The target is an HPt domain-containing protein from Prosthecomicrobium hirschii.

Target sequence: MAGGSAFEDRMRQLRGRFVERSRTDAEEVRAIRCHLKAGEPVSPEVLTHLFKTVHALAGAAGLFGFETVSEAALQVERILRAGETSAAEIAPSLAELGARLDEVVEAR

Starting nanobody sequence (both chains are numbered sequentially): EVQLQASGGGLVQAGGSLRLSCAASRSISDALRMGWYRQAPGKQRELVASIAPDGATIYPDSVKGRFAISRDNAENTVYLQMNSLKPEDTAVYYCNTKTFDFEEFWGQGTQVTVSS

Co-folded model of the target and the binder:
């Protein structure tokens, strides 16, 4: 009981950090989309950067109650784990993730 | 807490080059993602380069092919090489670091002014 208020304050602080960071994460997602060229496989460097970004987002977003961000990030992750390197296969799910991140920024 | 000190800004003619540096107060070799952002007056801050701990880099279309981010873990420093500068690159440039626990730390900005 005595630690519940402190725990709630801590979770609020961490959620606030996630919301603030969503602005720069959305910018990173937008930049990754600029590396997606129709008819070309996505480079291993870009795929690695993307995977790390969405893996972290899926976990944190779910923890802080941003389920639509978590679901969108998980969808991108599933595509990458299936071995997909095609810009055409990745771009729609990445656009969805970007849109969900923008909603976090606009909501607060 | 990580302290970041950005430097290297200045006035340059269009077509010119500048190299920005961002020194971190502690080791950046492990889990810290580093980035450069810029903000022109009246505009939102925007990403210009990001580098992961393993060296993977990402750029938006506005600077891709002209800017290059790099990191020197031994010097705890991140660099931004800016080539073929345009007047629209004029802004205050900020470096930041992102941790896996969702903290962000920002350096003080350094002014870059590109004259036509």
């Amino acid at each position: 009981m005595a630690g519940g208020s402190a725990f709630e304050d801590r979770m609020r602080q961490l959620r606030g950090r996630f919301v603030e960071r969503s602005r720069t994460d959305a910018e990173e997602v937008r930049a990754i989309r600029c590396h997606l060229k129709a008819g070309e496989p996505v480079s291993p460097e870009v795929l690695t950067h993307l995977f790390k970004t969405v893996h972290a987002l899926a976990g944190a977003a779910g923890l802080f109650g941003f389920e639509t961000v978590s679901e969108a990030a998980l969808q991108v992750e599933r595509i990458l784990r299936a071995g997909e390197t095609s810009a055409a296969e990745i771009a729609p799910s990445l656009a969805e993730l970007g849109a969900r991140l923008d909603e976090v920024v606009e909501a607060r | 807490e990580v302290q970041l000190q950005a430097s290297g800004g200045g006035l340059v003619q269009a077509g010119g080059s500048l190299r920005l540096s961002c020194a971190a107060s502690r080791s950046i070799s492990d889990a810290l993602r580093m980035g450069w952002y810029r903000q022109a007056p009246g505009k939102q801050r925007e990403l210009v380069a990001s580098i992961a701990p393993d060296g993977a880099t990402i750029y938006p279309d506005s600077v891709k092919g002209r800017f290059a981010i790099s990191r020197d873990n031994a010097e705890n420093t991140v660099y931004l090489q800016m080539n073929s500068l345009k007047p629209e690159d004029t802004a205050v440039y900020y470096c930041n670091t992102k941790t896996f626990d969702f903290e962000e730390f920002w350096g003080q900005g350094t002014q870059v002014t590109v004259s036509s």

Nothing here rests on binding measurements; every structure and outcome is a computed prediction.

## Trial 1: Ala52Leu

Computed scoring of Ala52Leu against the target places it below the parent, here the starting design. In the parent, Ala52 of the binder's CDR2 only grazes target His49. Leucine offers more nonpolar surface, but the variant cannot be placed reliably on the target, so its contacts give no explanation. The mutation is not kept.

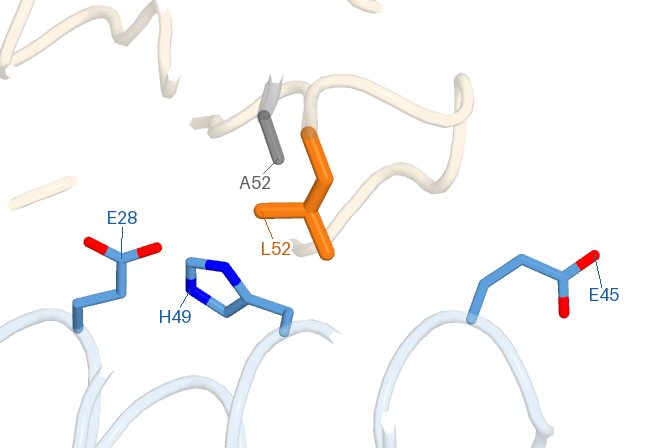
Ala52Leu near target Glu28, Glu45 and His49, with the old side chain in gray, the new one in orange and target residues in blue. Only one of the repeated predictions is pictured each time, with dashes for its possible hydrogen bonds; some don't hold up in repeat predictions, and the text doesn't count them.

## Trial 2: Tyr59Met

Under the Tyr59Met variant, interaction with the target is predicted to be disfavoured. Tyr59, in CDR2, makes a backbone hydrogen bond to target His35. Methionine has the same backbone groups, yet yields no dependable model of the complex. The aromatic ring may help hold this stretch of the binder in shape, and it is retained.

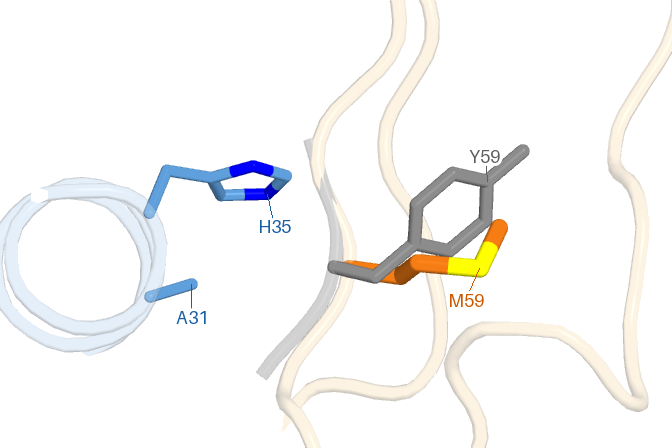
Tyr59Met with target Ala31 and His35.

## Trial 3: Phe100Tyr

Against the target, the Phe100Tyr variant is predicted to perform better than the parent. Phe100, in CDR3, has no persistent target contact, whereas tyrosine rests against target Lys52. Its added hydroxyl plausibly suits the ring to a partly polar surface.

Elsewhere, binder Arg33 and Phe102 gain contact with target His49 and Ala56, respectively, and binder Glu103 gains a backbone hydrogen bond to target Arg21. The losses include the salt bridge from binder Asp54 to target Lys52. This variant becomes the parent.

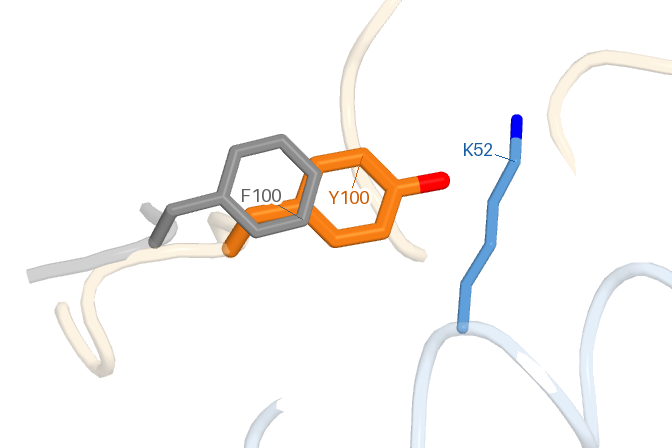
Phe100Tyr beside target Lys52.

## Trial 4: Lys98Arg

Computed scoring of Lys98Arg places it far below the parent. Lys98, in CDR3, forms salt bridges with target Asp25 and Glu28 and hydrogen bonds with target Thr24, while lying close to the like-charged target Arg21. With arginine, no reliable binding mode emerges. Since the charge is preserved, the site probably depends on lysine's shape, with a compact amino group fitting where a broad guanidinium does not.

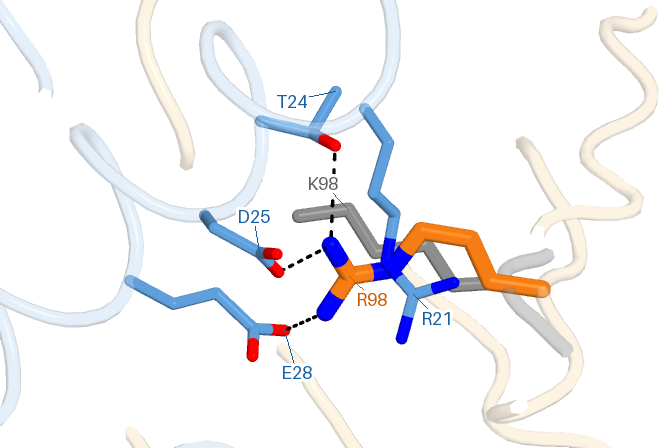
Lys98Arg among target Arg21, Thr24, Asp25 and Glu28.

## Trial 5: Ser50Gly and Glu103Gln

With Ser50Gly and Glu103Gln together, interaction is predicted to be strongly disfavoured. Ser50, in CDR2, hydrogen bonds to target Glu28. Glu103, in CDR3, forms a salt bridge with target Arg17 in addition to its backbone bond to target Arg21. The mutations remove the serine hydroxyl and the glutamate charge, and the variant's position on the target becomes uncertain. Either loss could be responsible.

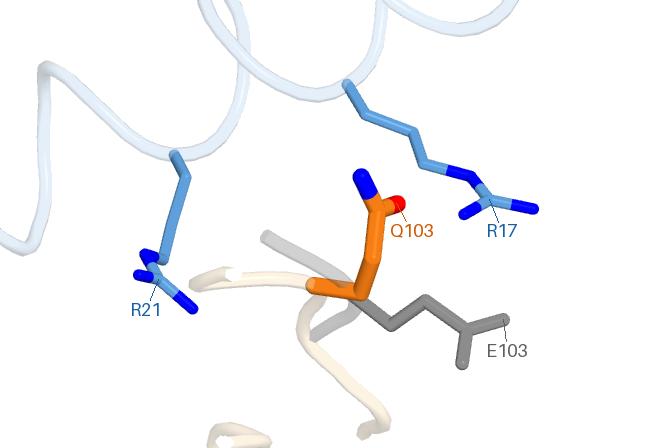
Glu103Gln with target Arg17 and Arg21, the variant superimposed on the parent's pose.

## Trial 6: Ser50Leu and Ile58Leu

The Ser50Leu and Ile58Leu variant is predicted to perform far worse than the parent. Ile58, in CDR2, lies against a largely nonpolar patch formed by target Ala31, Ile32, His35 and Val46. Leucine branches differently there, and at position 50 it cannot hydrogen bond to target Glu28. No trustworthy complex is obtained, and the two effects cannot be separated.

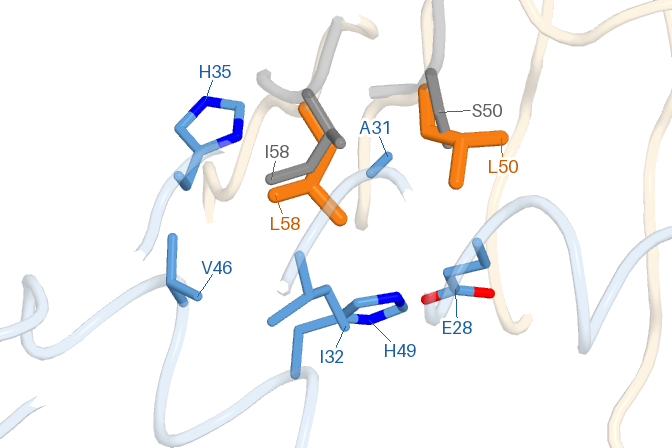
Ser50Leu and Ile58Leu with target Glu28, Ala31, Ile32, His35, Val46 and His49.

## Trial 7: Arg33Lys and Asp101Gln

Computed scoring places Arg33Lys with Asp101Gln far below the parent. Arg33, in CDR1, forms a salt bridge with target Glu28 and a hydrogen bond with target His49, while Asp101, in CDR3, only brushes target Arg17. Lysine keeps the charge but changes the reach and hydrogen-bonding geometry, and glutamine removes a negative charge near a target arginine. The variant has no well-defined placement, leaving the cause unresolved.

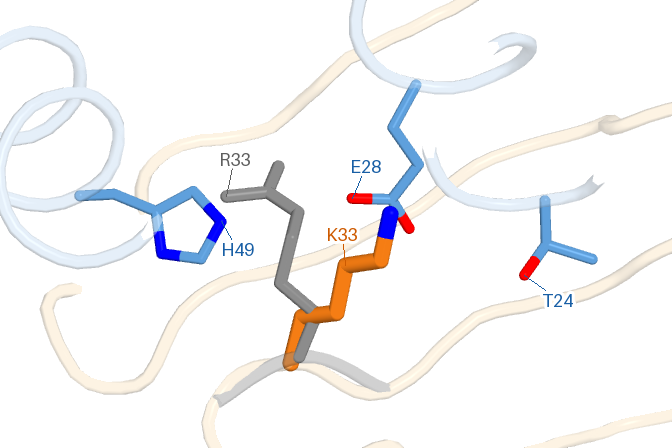
Arg33Lys with target Thr24, Glu28 and His49, the variant superimposed on the parent's pose.

## Trial 8: Ser50Ala and Lys98Thr

Under Ser50Ala with Lys98Thr, interaction is expected to be strongly disfavoured. Both original side chains engage target Glu28. Alanine lacks a hydroxyl, and threonine is too short and uncharged to reproduce the lysine's salt bridges to target Asp25 and Glu28. The complex cannot be modelled with confidence. This agrees with the sensitivity of position 98 in trial 4, although Ser50Ala may contribute.

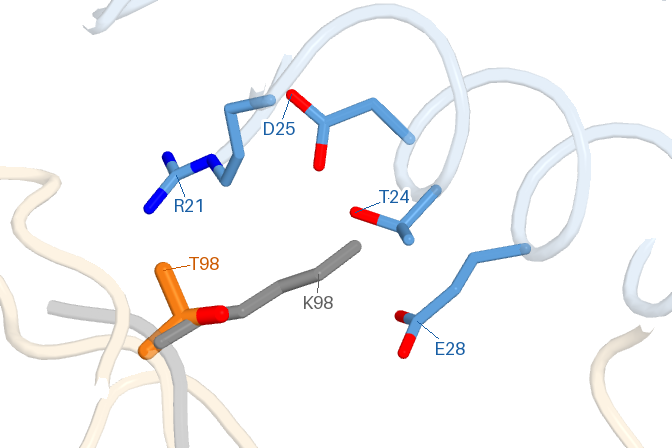
Lys98Thr with target Arg21, Thr24, Asp25 and Glu28, the variant superimposed on the parent's pose.

## Trial 9: Tyr100Arg

Against the target, Tyr100Arg is predicted to perform worse than the parent. The tyrosine's contact with target Lys52 disappears, and arginine finds no lasting partner. Binder Glu103 also loses its backbone hydrogen bond to target Arg21. A flexible cation is probably a poor neighbour for the target lysine, and Tyr100 is retained.

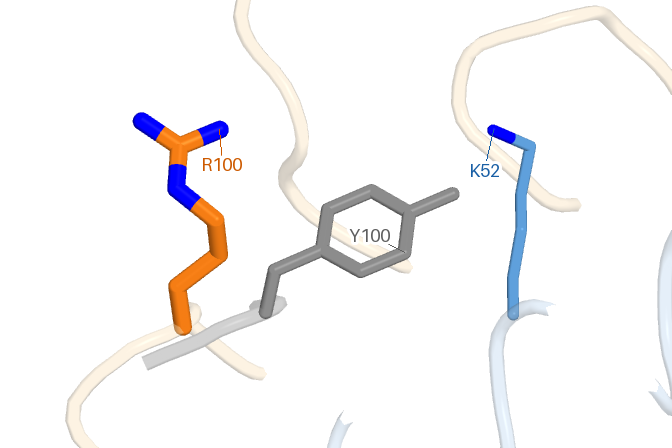
Tyr100Arg near target Lys52.

## Trial 10: Arg33Gln

Computed scoring of Arg33Gln places it above the parent. Glutamine gives up the salt bridge to target Glu28 and the hydrogen bond to target His49, though it still touches that histidine. The neighbouring binder Leu32 gains contact with target Lys52.

These contacts do not fully explain the gain. One possibility is that a neutral side chain relieves crowding of positive charge, since binder Lys98 already pairs with target Glu28, and Arg33 lies near target Arg21 in the starting design. Gln33 is carried forward with Tyr100.

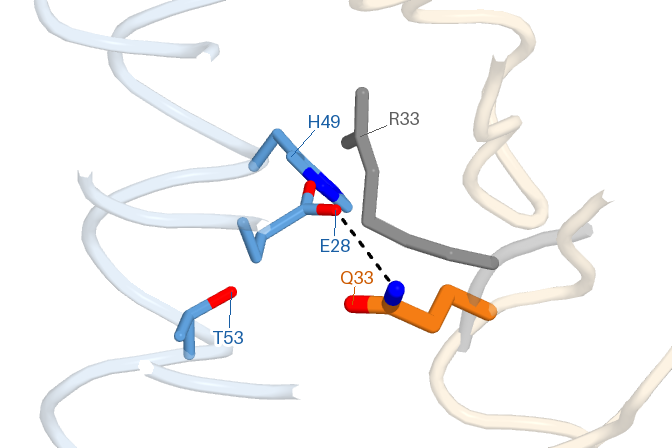
Arg33Gln with target Glu28, His49 and Thr53.

## Trial 11: Ala52Leu and Asp54Glu

With Ala52Leu and Asp54Glu together, interaction is predicted to be favoured. Ala52 touches only target His49, whereas leucine also reaches target Glu45 and Val46. Asp54, also in CDR2, barely reaches target Thr48 and Lys52. Its replacement lies against target Glu45 and makes a backbone hydrogen bond to it despite their like charges. Binder Gly55 and Ala56 gain backbone bonds to the same glutamate, while some contacts with target Cys34, His35 and Lys52 are lost.

The loop appears to settle around target Glu45. Ala52Leu alone is unfavourable in trial 1, so its effect may depend on Glu54, or on the Gln33 and Tyr100 acquired since. Both mutations enter the parent.

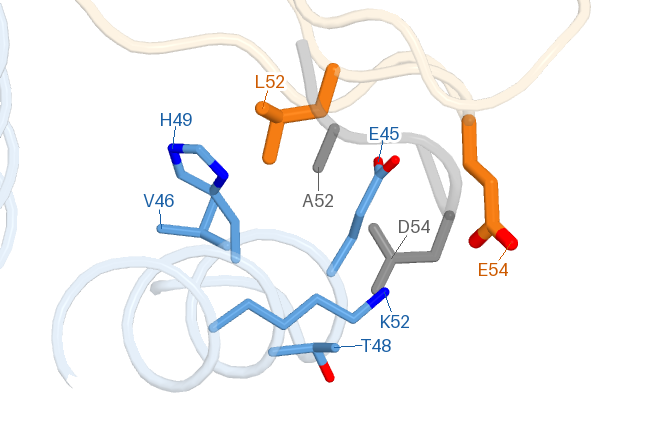
Ala52Leu and Asp54Glu with target Glu45, Val46, Thr48, His49 and Lys52.

## Trial 12: Tyr100Ile

The Tyr100Ile variant is predicted to perform about on par with the parent. In this parent, Tyr100 hydrogen bonds to target His49 and lies against His49, Lys52 and Thr53. Isoleucine instead contacts target Lys52 and Ala56, and binder Glu103 loses its salt bridge to target Arg17. Nonpolar packing can apparently compensate for the tyrosine's hydrogen bond. The parent is unchanged.

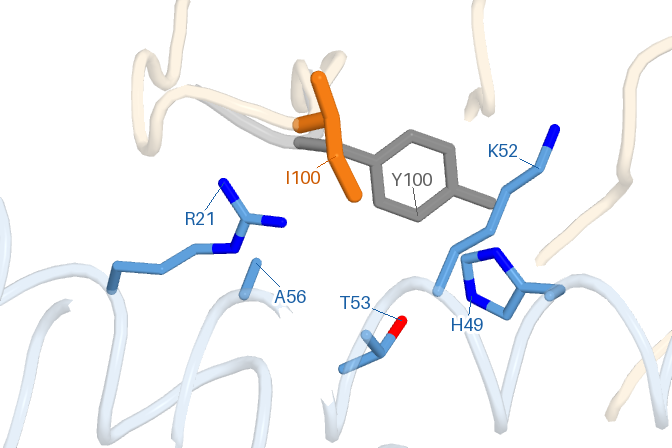
Tyr100Ile with target Arg21, His49, Lys52, Thr53 and Ala56.

## Trial 13: Leu52Glu and Tyr100Gln

Computed scoring places Leu52Glu with Tyr100Gln far below the parent. Binder Glu52 gives up the leucine's contacts with target Glu45, Val46 and His49 and forms a salt bridge with target Lys52. Binder Glu54 likewise leaves target Glu45 for that lysine, and Gln100 makes no stable contact. The new salt bridges apparently cannot repay the lost packing, although neither mutation can be blamed alone.

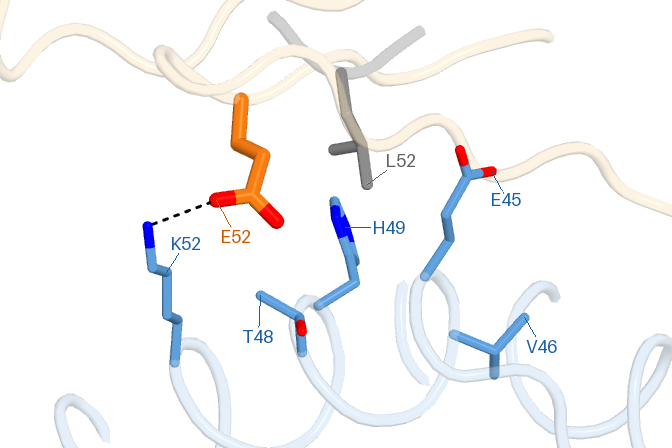
Leu52Glu with target Glu45, Val46, Thr48, His49 and Lys52.

## Trial 14: Ser50Phe and Thr57Ala

Under Ser50Phe with Thr57Ala, interaction is predicted to be essentially unaffected. Phenylalanine trades the serine's hydrogen bond to target Glu28 for packing against Glu28 and Ile32, and binder framework residue Tyr37 now hydrogen bonds to that glutamate. CDR2 position 57 only skims target His35 with either side chain. Binder Tyr59 and Asp61 lose their contacts with target His35 and Cys34, respectively.

In this background, position 50 needs neither a hydroxyl nor a small side chain, which cautions against blaming it for the outcomes of trials 5, 6 and 8. Neither mutation is kept.

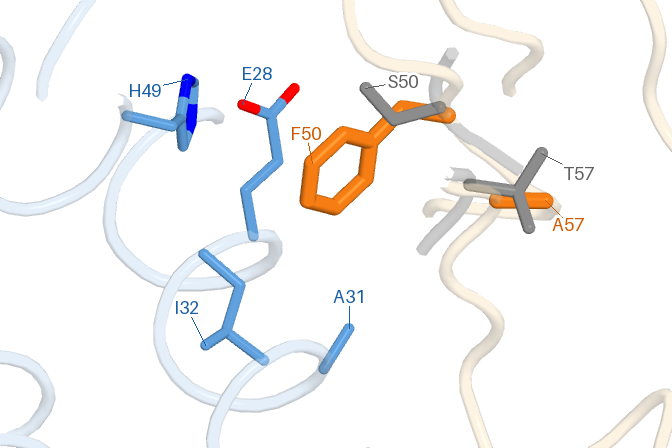
Ser50Phe and Thr57Ala with target Glu28, Ala31, Ile32 and His49.

## Trial 15: Thr99Asn

Against the target, Thr99Asn is expected to perform about as well as the parent. This CDR3 position hydrogen bonds to target Arg21 through its backbone, which asparagine does equally. Binder Gln33 gains a hydrogen bond to target His49 and binder Glu104 a salt bridge to target Arg21, without a clear net benefit. Thr99 stays.

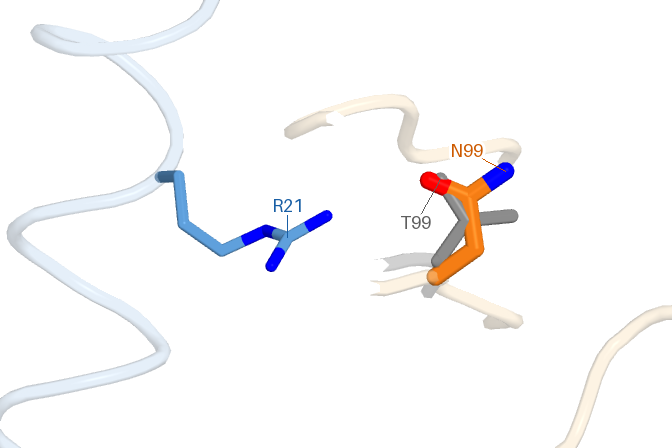
Thr99Asn beside target Arg21.

## Trial 16: Thr99Asp

Computed scoring of Thr99Asp places it below the parent. The backbone bond to target Arg21 persists, but the carboxylate adds no salt bridge. In CDR2, Ser50 loses its hydrogen bond to target Glu28, and Leu52 and Glu54 lose interactions with target Glu45. Because the similarly sized asparagine is tolerated, the charge is the likely cause, perhaps because CDR3 is already acidic.

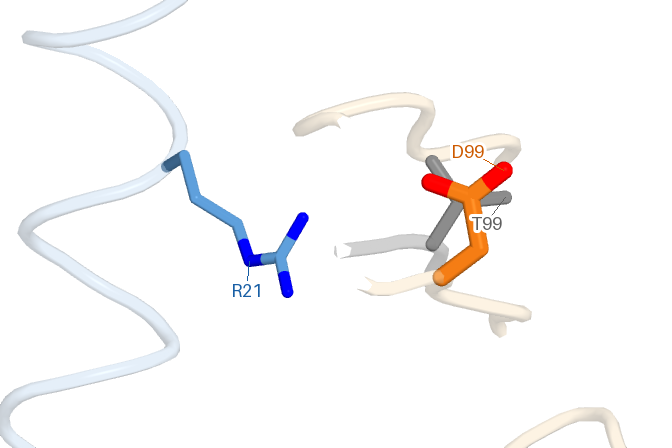
Thr99Asp beside target Arg21.

## Trial 17: Phe102Leu

With Phe102Leu, interaction is predicted to be largely unaffected. Phe102, in CDR3, occupies a mostly hydrophobic site formed by target Phe18, Arg21, Ala56, Leu57 and Ala60. Leucine keeps contact with Phe18, Arg21 and Ala56 but not with Leu57 or Ala60, and binder Ser50 and Lys64 lose contacts elsewhere. A smaller nonpolar side chain seems sufficient, but offers no advantage and is not adopted.

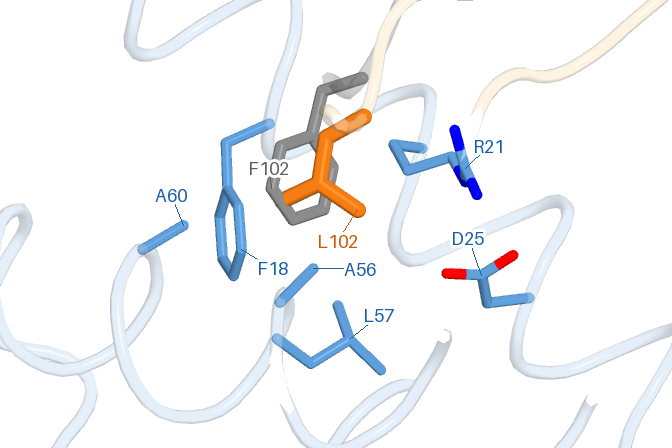
Phe102Leu with target Phe18, Arg21, Asp25, Ala56, Leu57 and Ala60.

## Trial 18: Glu54Asn and Phe102Tyr

The Glu54Asn and Phe102Tyr variant is predicted to perform far worse than the parent. Asn54 still touches target Glu45, but the backbone hydrogen bonds from binder positions 54 and 55 disappear, as do the contacts of binder Leu52 with target Glu45 and Val46. Tyr102 touches the same residues as phenylalanine while bringing a hydroxyl into a mostly nonpolar site. The loosened CDR2, the hydroxyl or both may account for the decline.

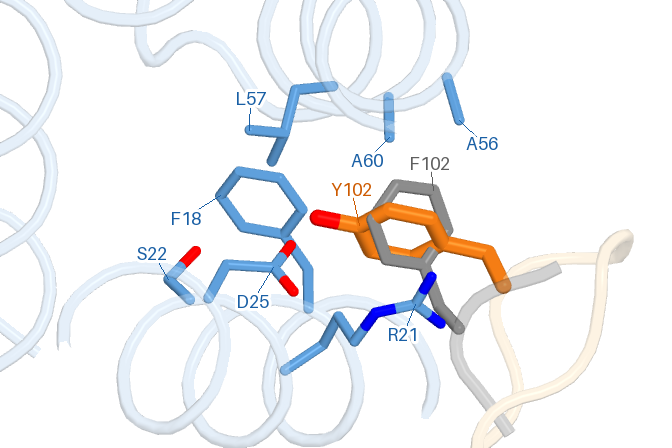
Phe102Tyr with target Phe18, Arg21, Ser22, Asp25, Ala56, Leu57 and Ala60.

## Final design

The best design is the trial 11 variant, which carries Arg33Gln, Ala52Leu, Asp54Glu and Phe100Tyr. It is predicted to be far better than the starting design, and its interface is modelled with confidence.

Final sequence: EVQLQASGGGLVQAGGSLRLSCAASRSISDALQMGWYRQAPGKQRELVASILPEGATIYPDSVKGRFAISRDNAENTVYLQMNSLKPEDTAVYYCNTKTYDFEEFWGQGTQVTVSS

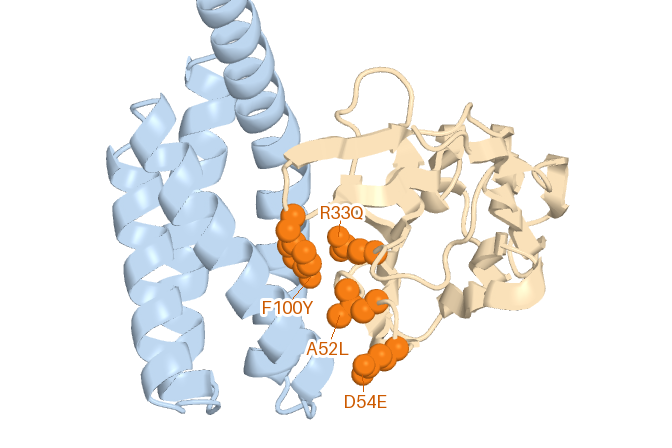
The whole final complex, with the target in pale blue, the binder in pale orange and side chains that differ from the start as orange spheres.

## What the predictions favour

On this mainly helical surface, the predictions favour lysine at binder position 98, facing target Thr24, Asp25 and Glu28; even arginine is a poor substitute. At binder position 33 they prefer neutral glutamine to arginine, and in the final model it hydrogen bonds to target Glu28. Binder position 100 suits tyrosine or isoleucine against target Lys52, and position 102 suits phenylalanine or leucine in the site around target Phe18 and Ala56.

In CDR2, they favour Leu52 together with Glu54, with the loop backbone bonding to target Glu45. Binder Tyr59 is best retained. So, on weaker evidence from paired mutations, are Ile58 on the patch around target Ile32 and Glu103 opposite target Arg17. Positions 50 and 57 show some latitude, and position 99 accepts threonine or asparagine.

The predictions argue against aspartate at binder position 99, arginine at position 100, and trading the packing at positions 52 and 100 for polar side chains, even when new salt bridges result.